Scientist: The target is an MPN domain-containing protein from Bacteroidota.

Target sequence: MEIKVKLEDLSIHHSEDIYKVMQLFLKREKKLNKDREHFWVIALNRSNYVINIELLSIGNTVHTTPIKPMEVLSIPLQKRALGVILIHNHPSGDLSPSEQDKDVTDLLIQACKLMRTPVLDHVIITEHSYYSFKDSGLLRQLEESNKYVLPYDLEKKYYEEMMSEIRKIEEEHKKTN

Starting minibinder: MKKEELIKKIVKYLKKAMKEQIKKLRKKGKKVPYGDGYLELFEEEIKFWPKDVLEELLKRVSQ

Colleague: All structures and binding outcomes here are computed, not measured.

Scientist: What does K30F+Y38N+V53H do to the binder?

Colleague: Predicted binding is weaker. Originally, Tyr38 in helix 2 rests against target Tyr159, and Val53 in helix 3 against target Gln78. Polar replacements may spoil that packing, but the mutant has no reliable placement to inspect. The starting design remains our template.

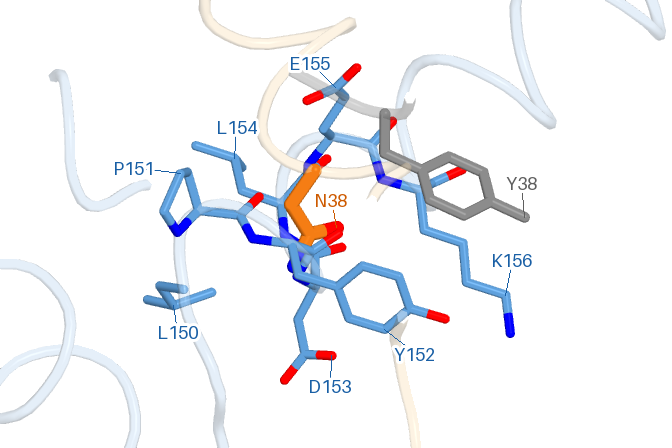
Y38N overlaid on the earlier pose near target Leu150, Pro151 and Tyr152, with the old side chain gray, the new orange and target residues blue. The close-ups each come from a single predicted structure, whose polar contacts are dashed; the text counts only contacts that most of the models share.

Scientist: And P33N+E56L+R60Y?

Colleague: Again weaker predicted binding, with an uncertain pose. In the template, Glu56 forms a salt bridge with target Arg80, while Arg60 hydrogen-bonds to the target's Thr117 and the backbone of Arg80 and Ala81. Leucine has no charge, and tyrosine probably cannot reproduce that network.

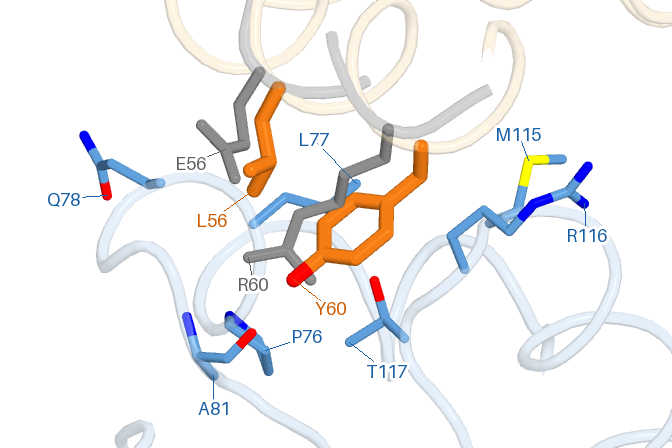
R60Y and E56L overlaid on the earlier pose near target Leu77, Ala81, Arg116 and Thr117.

Scientist: How about D52N+K59R?

Colleague: Predicted binding is stronger, so this becomes the template. Neither helix 3 position had a steady contact. Now Asn52 grazes target Gln78, and Arg59 approaches target Arg46 and Arg80, normally an unfavorable meeting of charges. The binder shifts, its Gln63 backbone gaining a hydrogen bond to target Arg116 while Tyr38 leaves target Tyr159. The repositioning may matter more than either side chain.

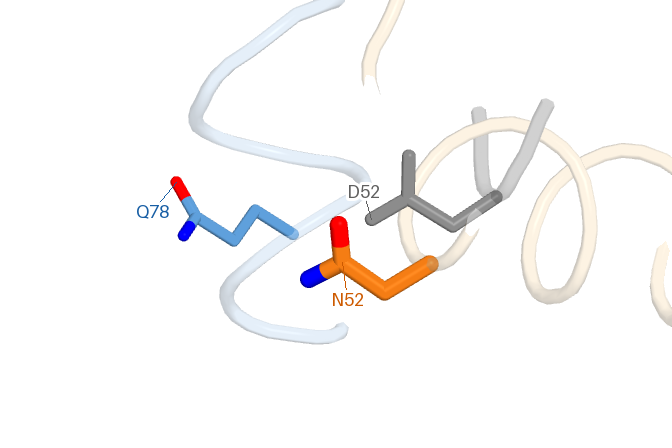
D52N beside target Gln78.

Scientist: What happens with I46W+L57F?

Colleague: It weakens predicted binding. Trp46 packs against target Met70, which isoleucine only brushed, and Phe57 keeps leucine's partners, target Leu77 and Met115. However, the binder moves and loses the Gln63 hydrogen bond, perhaps to accommodate the bulkier rings.

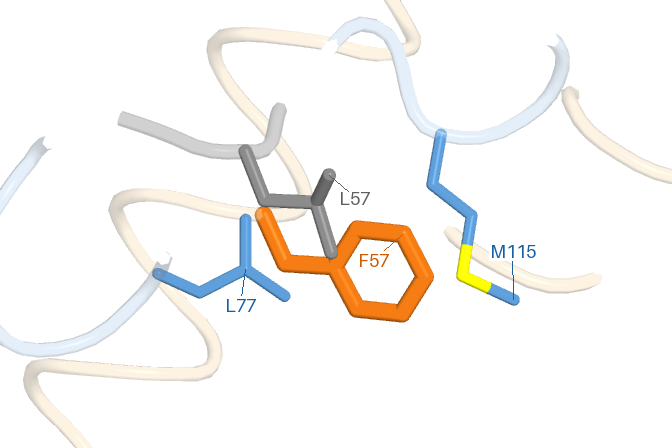
L57F with target Leu77 and Met115.

Scientist: M18E+G37L?

Colleague: Predicted binding comes out weaker. Met18 in helix 1 lies against target Leu114, whereas glutamate finds no steady partner, plausibly because its charge suits that greasy surface poorly. The pose shifts, and Leu37, like the glycine, makes no lasting contact.

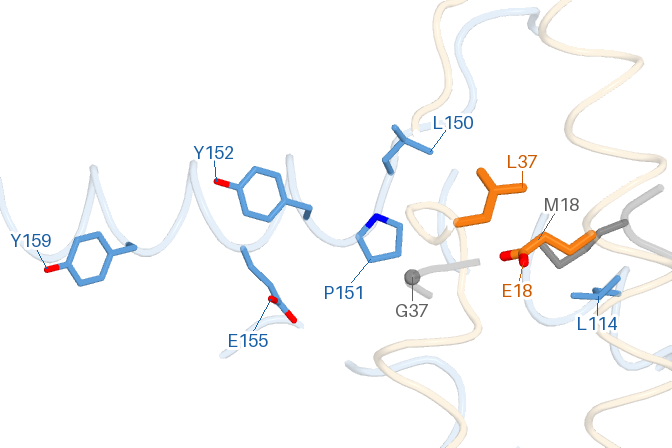
M18E and G37L near target Leu114, Tyr152 and Tyr159.

Scientist: What about L14M+L41Q+R60E?

Colleague: Much weaker predicted binding, and no trustworthy pose. The template's Leu14 covers target Leu114 and Met115, and its Leu41 meets target Tyr159. Glutamine makes the latter contact polar, while Glu60 cannot donate arginine's hydrogen bonds to the target backbone. Any of these could contribute.

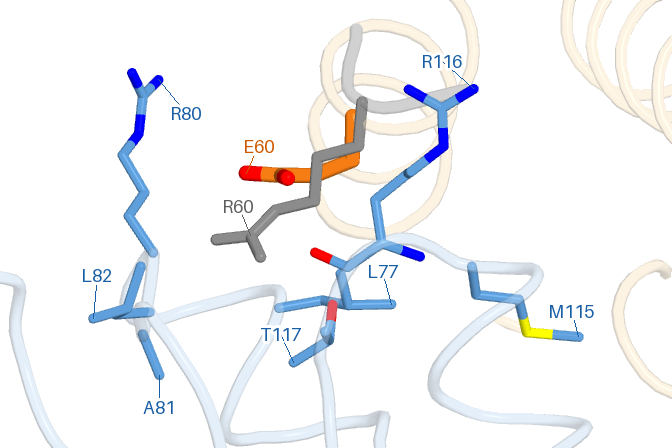
R60E overlaid on the earlier pose near target Ala81, Arg116 and Thr117.

Scientist: And L14F+F42L+N52G?

Colleague: Here too predicted binding is far weaker, with the placement unresolved. Leu14 and Phe42 both pack against target Met115, so the mutant reshapes that contact from two sides. Glycine could also loosen helix 3. Their effects cannot be separated.

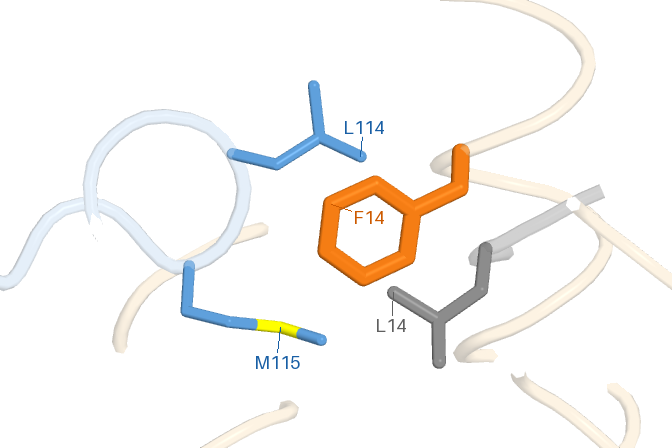
L14F beside target Leu114 and Met115.

Scientist: How does Y34D+F42V+L57V fare?

Colleague: Predicted binding is about the same, and the template stays. Val42 only skims target Met70 and Met115, where phenylalanine packed, and Val57 keeps target Leu77 but loses Met115. Loop position 34 has no steady contact either way. Arg60 regains a hydrogen bond to the target's Arg80 backbone, possibly compensating.

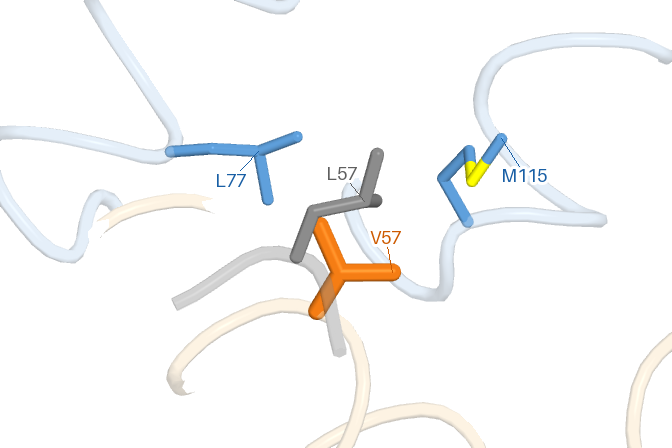
L57V with target Leu77 and Met115.

Scientist: M18I+E56Q+V61L?

Colleague: That gives weaker predicted binding. Gln56 still lies against target Leu77 and Arg80 but, being neutral, gives up the salt bridge. Ile18 scarcely reaches target Leu114, and Leu61 remains marginal, like valine. Lost charge pairing and thinner packing are both plausible causes.

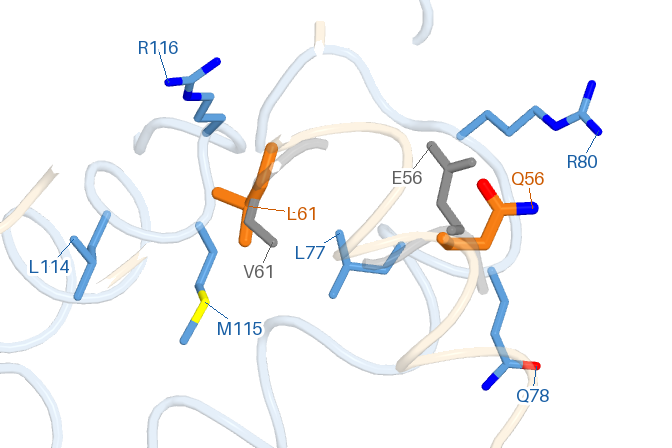
E56Q and V61L near target Leu77, Arg80, Leu114 and Arg116.

Scientist: What comes of V11I+F48G+R59K?

Colleague: Predicted binding weakens, and the contacts don't explain why. Positions 11 and 48 have no steady target partner before or after, and Lys59 is clear of the target arginines. Glycine might destabilize helix 2.

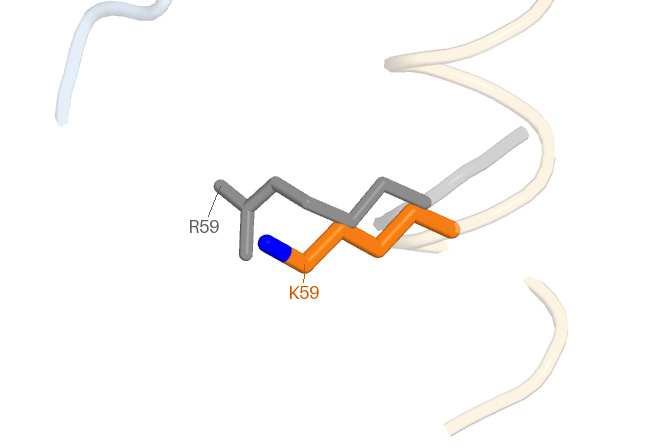
R59K, with no target residue close enough to draw.

Scientist: And I22L+G37F+I46V?

Colleague: Essentially no change in predicted binding. Phe37 reaches target Tyr159, Val46 sits more firmly against target Met70, and position 22 stays out of contact. Extra packing evidently needn't help, and the template is kept.

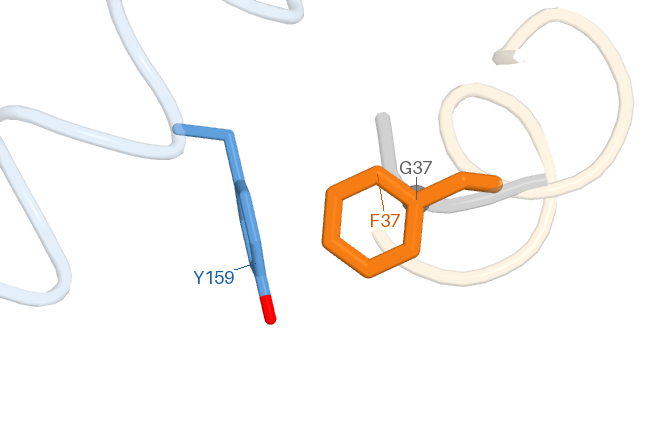
G37F beside target Tyr159.

Scientist: What about Q21R+L41F+F42L?

Colleague: This mutant has stronger predicted binding and takes over as template. Gln21 had no steady partner, but arginine's long side chain hydrogen-bonds to the target's Gln110 and Glu143 backbone, despite the nearby positive charge of target Lys113. As the pose shifts, position 41 trades target Tyr159 for Pro151, a good surface for an aromatic ring. Leu42 lightly touches target Ala111, Leu114 and Met115. F42L also appeared in a much weaker prediction, so its companions seem to matter.

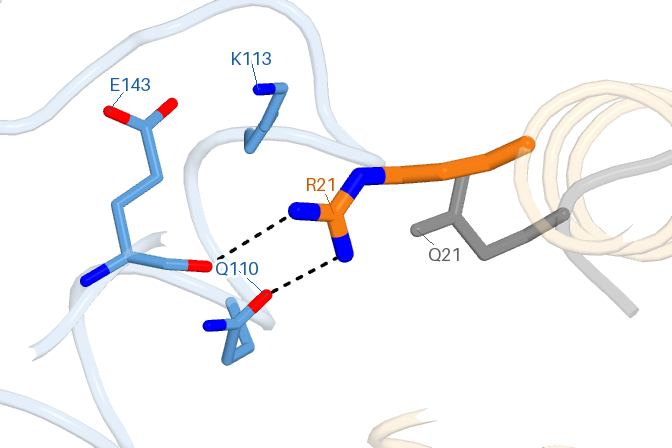
Q21R with target Gln110, Lys113 and Glu143.

Scientist: L57F+R59K?

Colleague: Predicted binding is far weaker, with no dependable pose. The template's Leu57 packs against target Met115, and its Arg59 sits near target Arg80. Both substitutions appeared in earlier mutants that lost ground, but neither appears alone, so crowding by phenylalanine is only a suspicion.

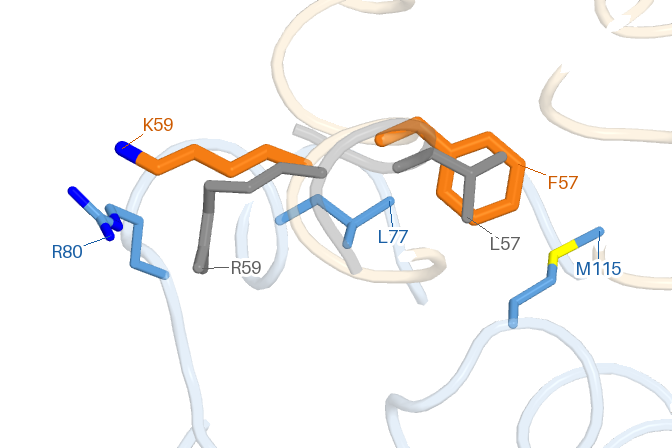
L57F and R59K overlaid on the earlier pose near target Leu77, Arg80 and Met115.

Scientist: How about K24E+L25Y+Y38L?

Colleague: Much stronger predicted binding makes this the new template. Tyr25 hydrogen-bonds to the backbone of target Glu143, where leucine had no steady contact. Position 38 gives up tyrosine's hydrogen bond to the target's Ala111 backbone, and leucine instead nestles against target Gln110, Ala111 and Leu114. Binder Met18 and Arg21 also settle onto that leucine, suggesting a closer fit against the target helix. Position 24 stays out of contact, and no substitution can be credited alone.

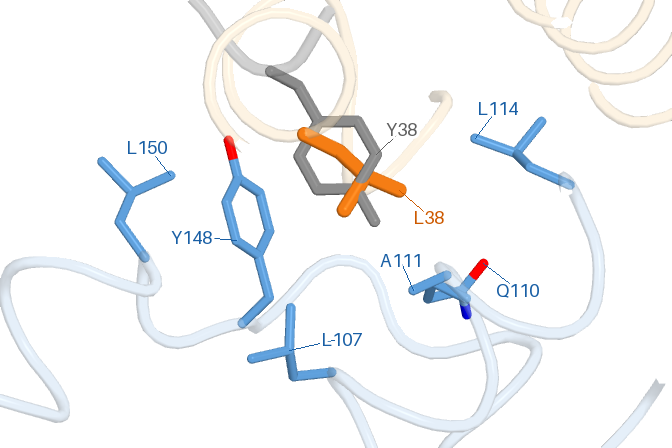
Y38L among target Leu107, Gln110, Ala111, Leu114 and Tyr148.

Scientist: And R21W+K30Y+P33W?

Colleague: Predicted binding is much weaker. Trp21 touches target Gln110 without arginine's hydrogen bonds. In the binder's loop, Tyr30 replaces a salt bridge to target Glu144 with a backbone hydrogen bond, and position 33 leaves target Ser145 for Leu150 and Met162. The binder shifts, losing hydrogen bonds from Asn52 and Gln63 too. The added aromatic packing apparently cannot repay those losses.

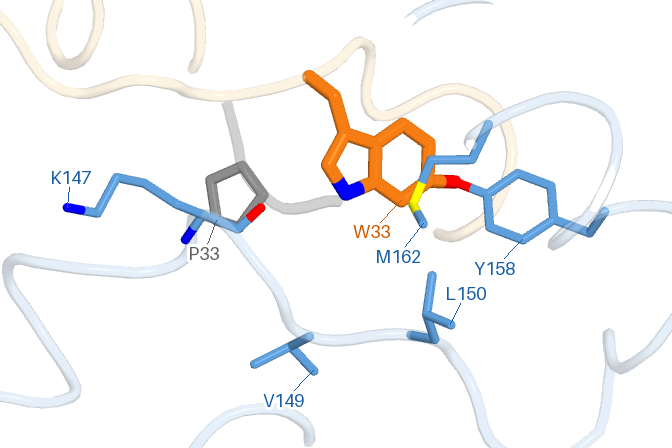
P33W near target Val149, Leu150 and Met162, with the old binder overlaid on the new pose.

Scientist: What does G35A+F41P+L57K do?

Colleague: It leaves predicted binding far weaker and the pose undetermined. The template's Phe41 packs against target Pro69, Leu107 and Pro151; proline removes that ring and may kink helix 2. Lys57 would bring charge to the hydrophobic target Leu77 and Met115. Gly35 has no steady contact.

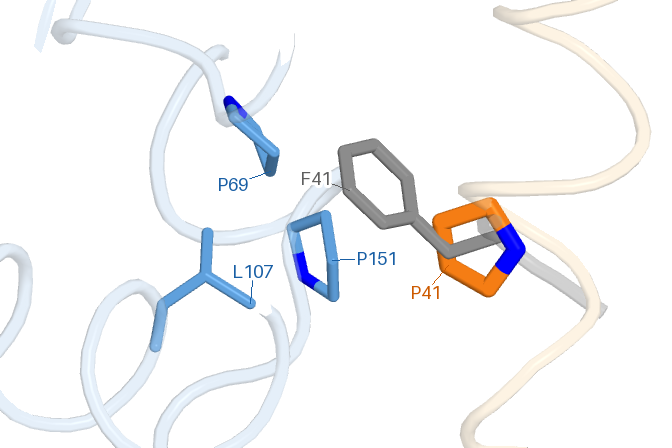
F41P overlaid on the earlier pose near target Pro69, Leu107 and Pro151.

Scientist: Which design is best overall?

Colleague: The one carrying Q21R+K24E+L25Y+Y38L+L41F+F42L+D52N+K59R. Its predicted binding is far stronger than the starting design's, with a confidently modelled interface.

Its sequence: MKKEELIKKIVKYLKKAMKERIKEYRKKGKKVPYGDGLLEFLEEEIKFWPKNVLEELLRRVSQ

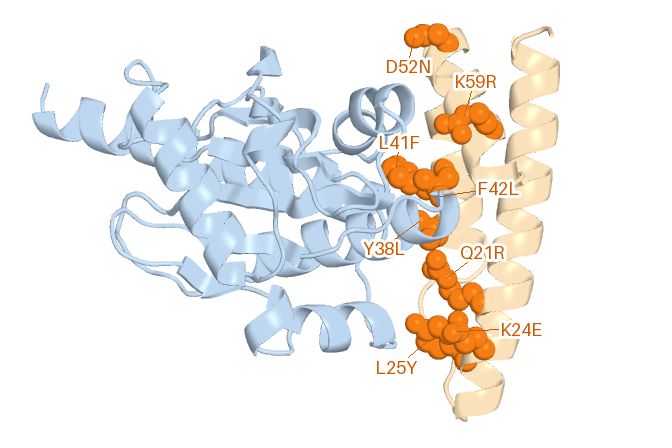
The final complex, target pale blue and binder pale orange, with side chains that differ from the start as orange spheres.

Scientist: So what does this target want from a binder?

Colleague: The predictions favor hydrophobic cover over target Leu77, Ala111, Leu114 and Met115, supplied by binder leucines 14, 38, 42 and 57, together with Met18 and Trp49. Binder Phe41 extends that cover to target Pro69, Leu107 and Pro151.

Around this core they favor specific polar partners: binder Arg21 for target Gln110, Tyr25 for the target's Glu143 backbone, and Arg60 for target Thr117 and the neighboring backbone. Binder Lys30, Glu45 and Glu56 complement the charges of target Glu144, Lys68 and Arg80, respectively.

Since the substitutions came in groups, the cautions are tentative. The predictions argue against charge at binder positions 18 and 57, phenylalanine at 57, glutamine or proline at 41, and trading the polar anchors at 21, 30, 56 and 60 for side chains that cannot make the same bonds.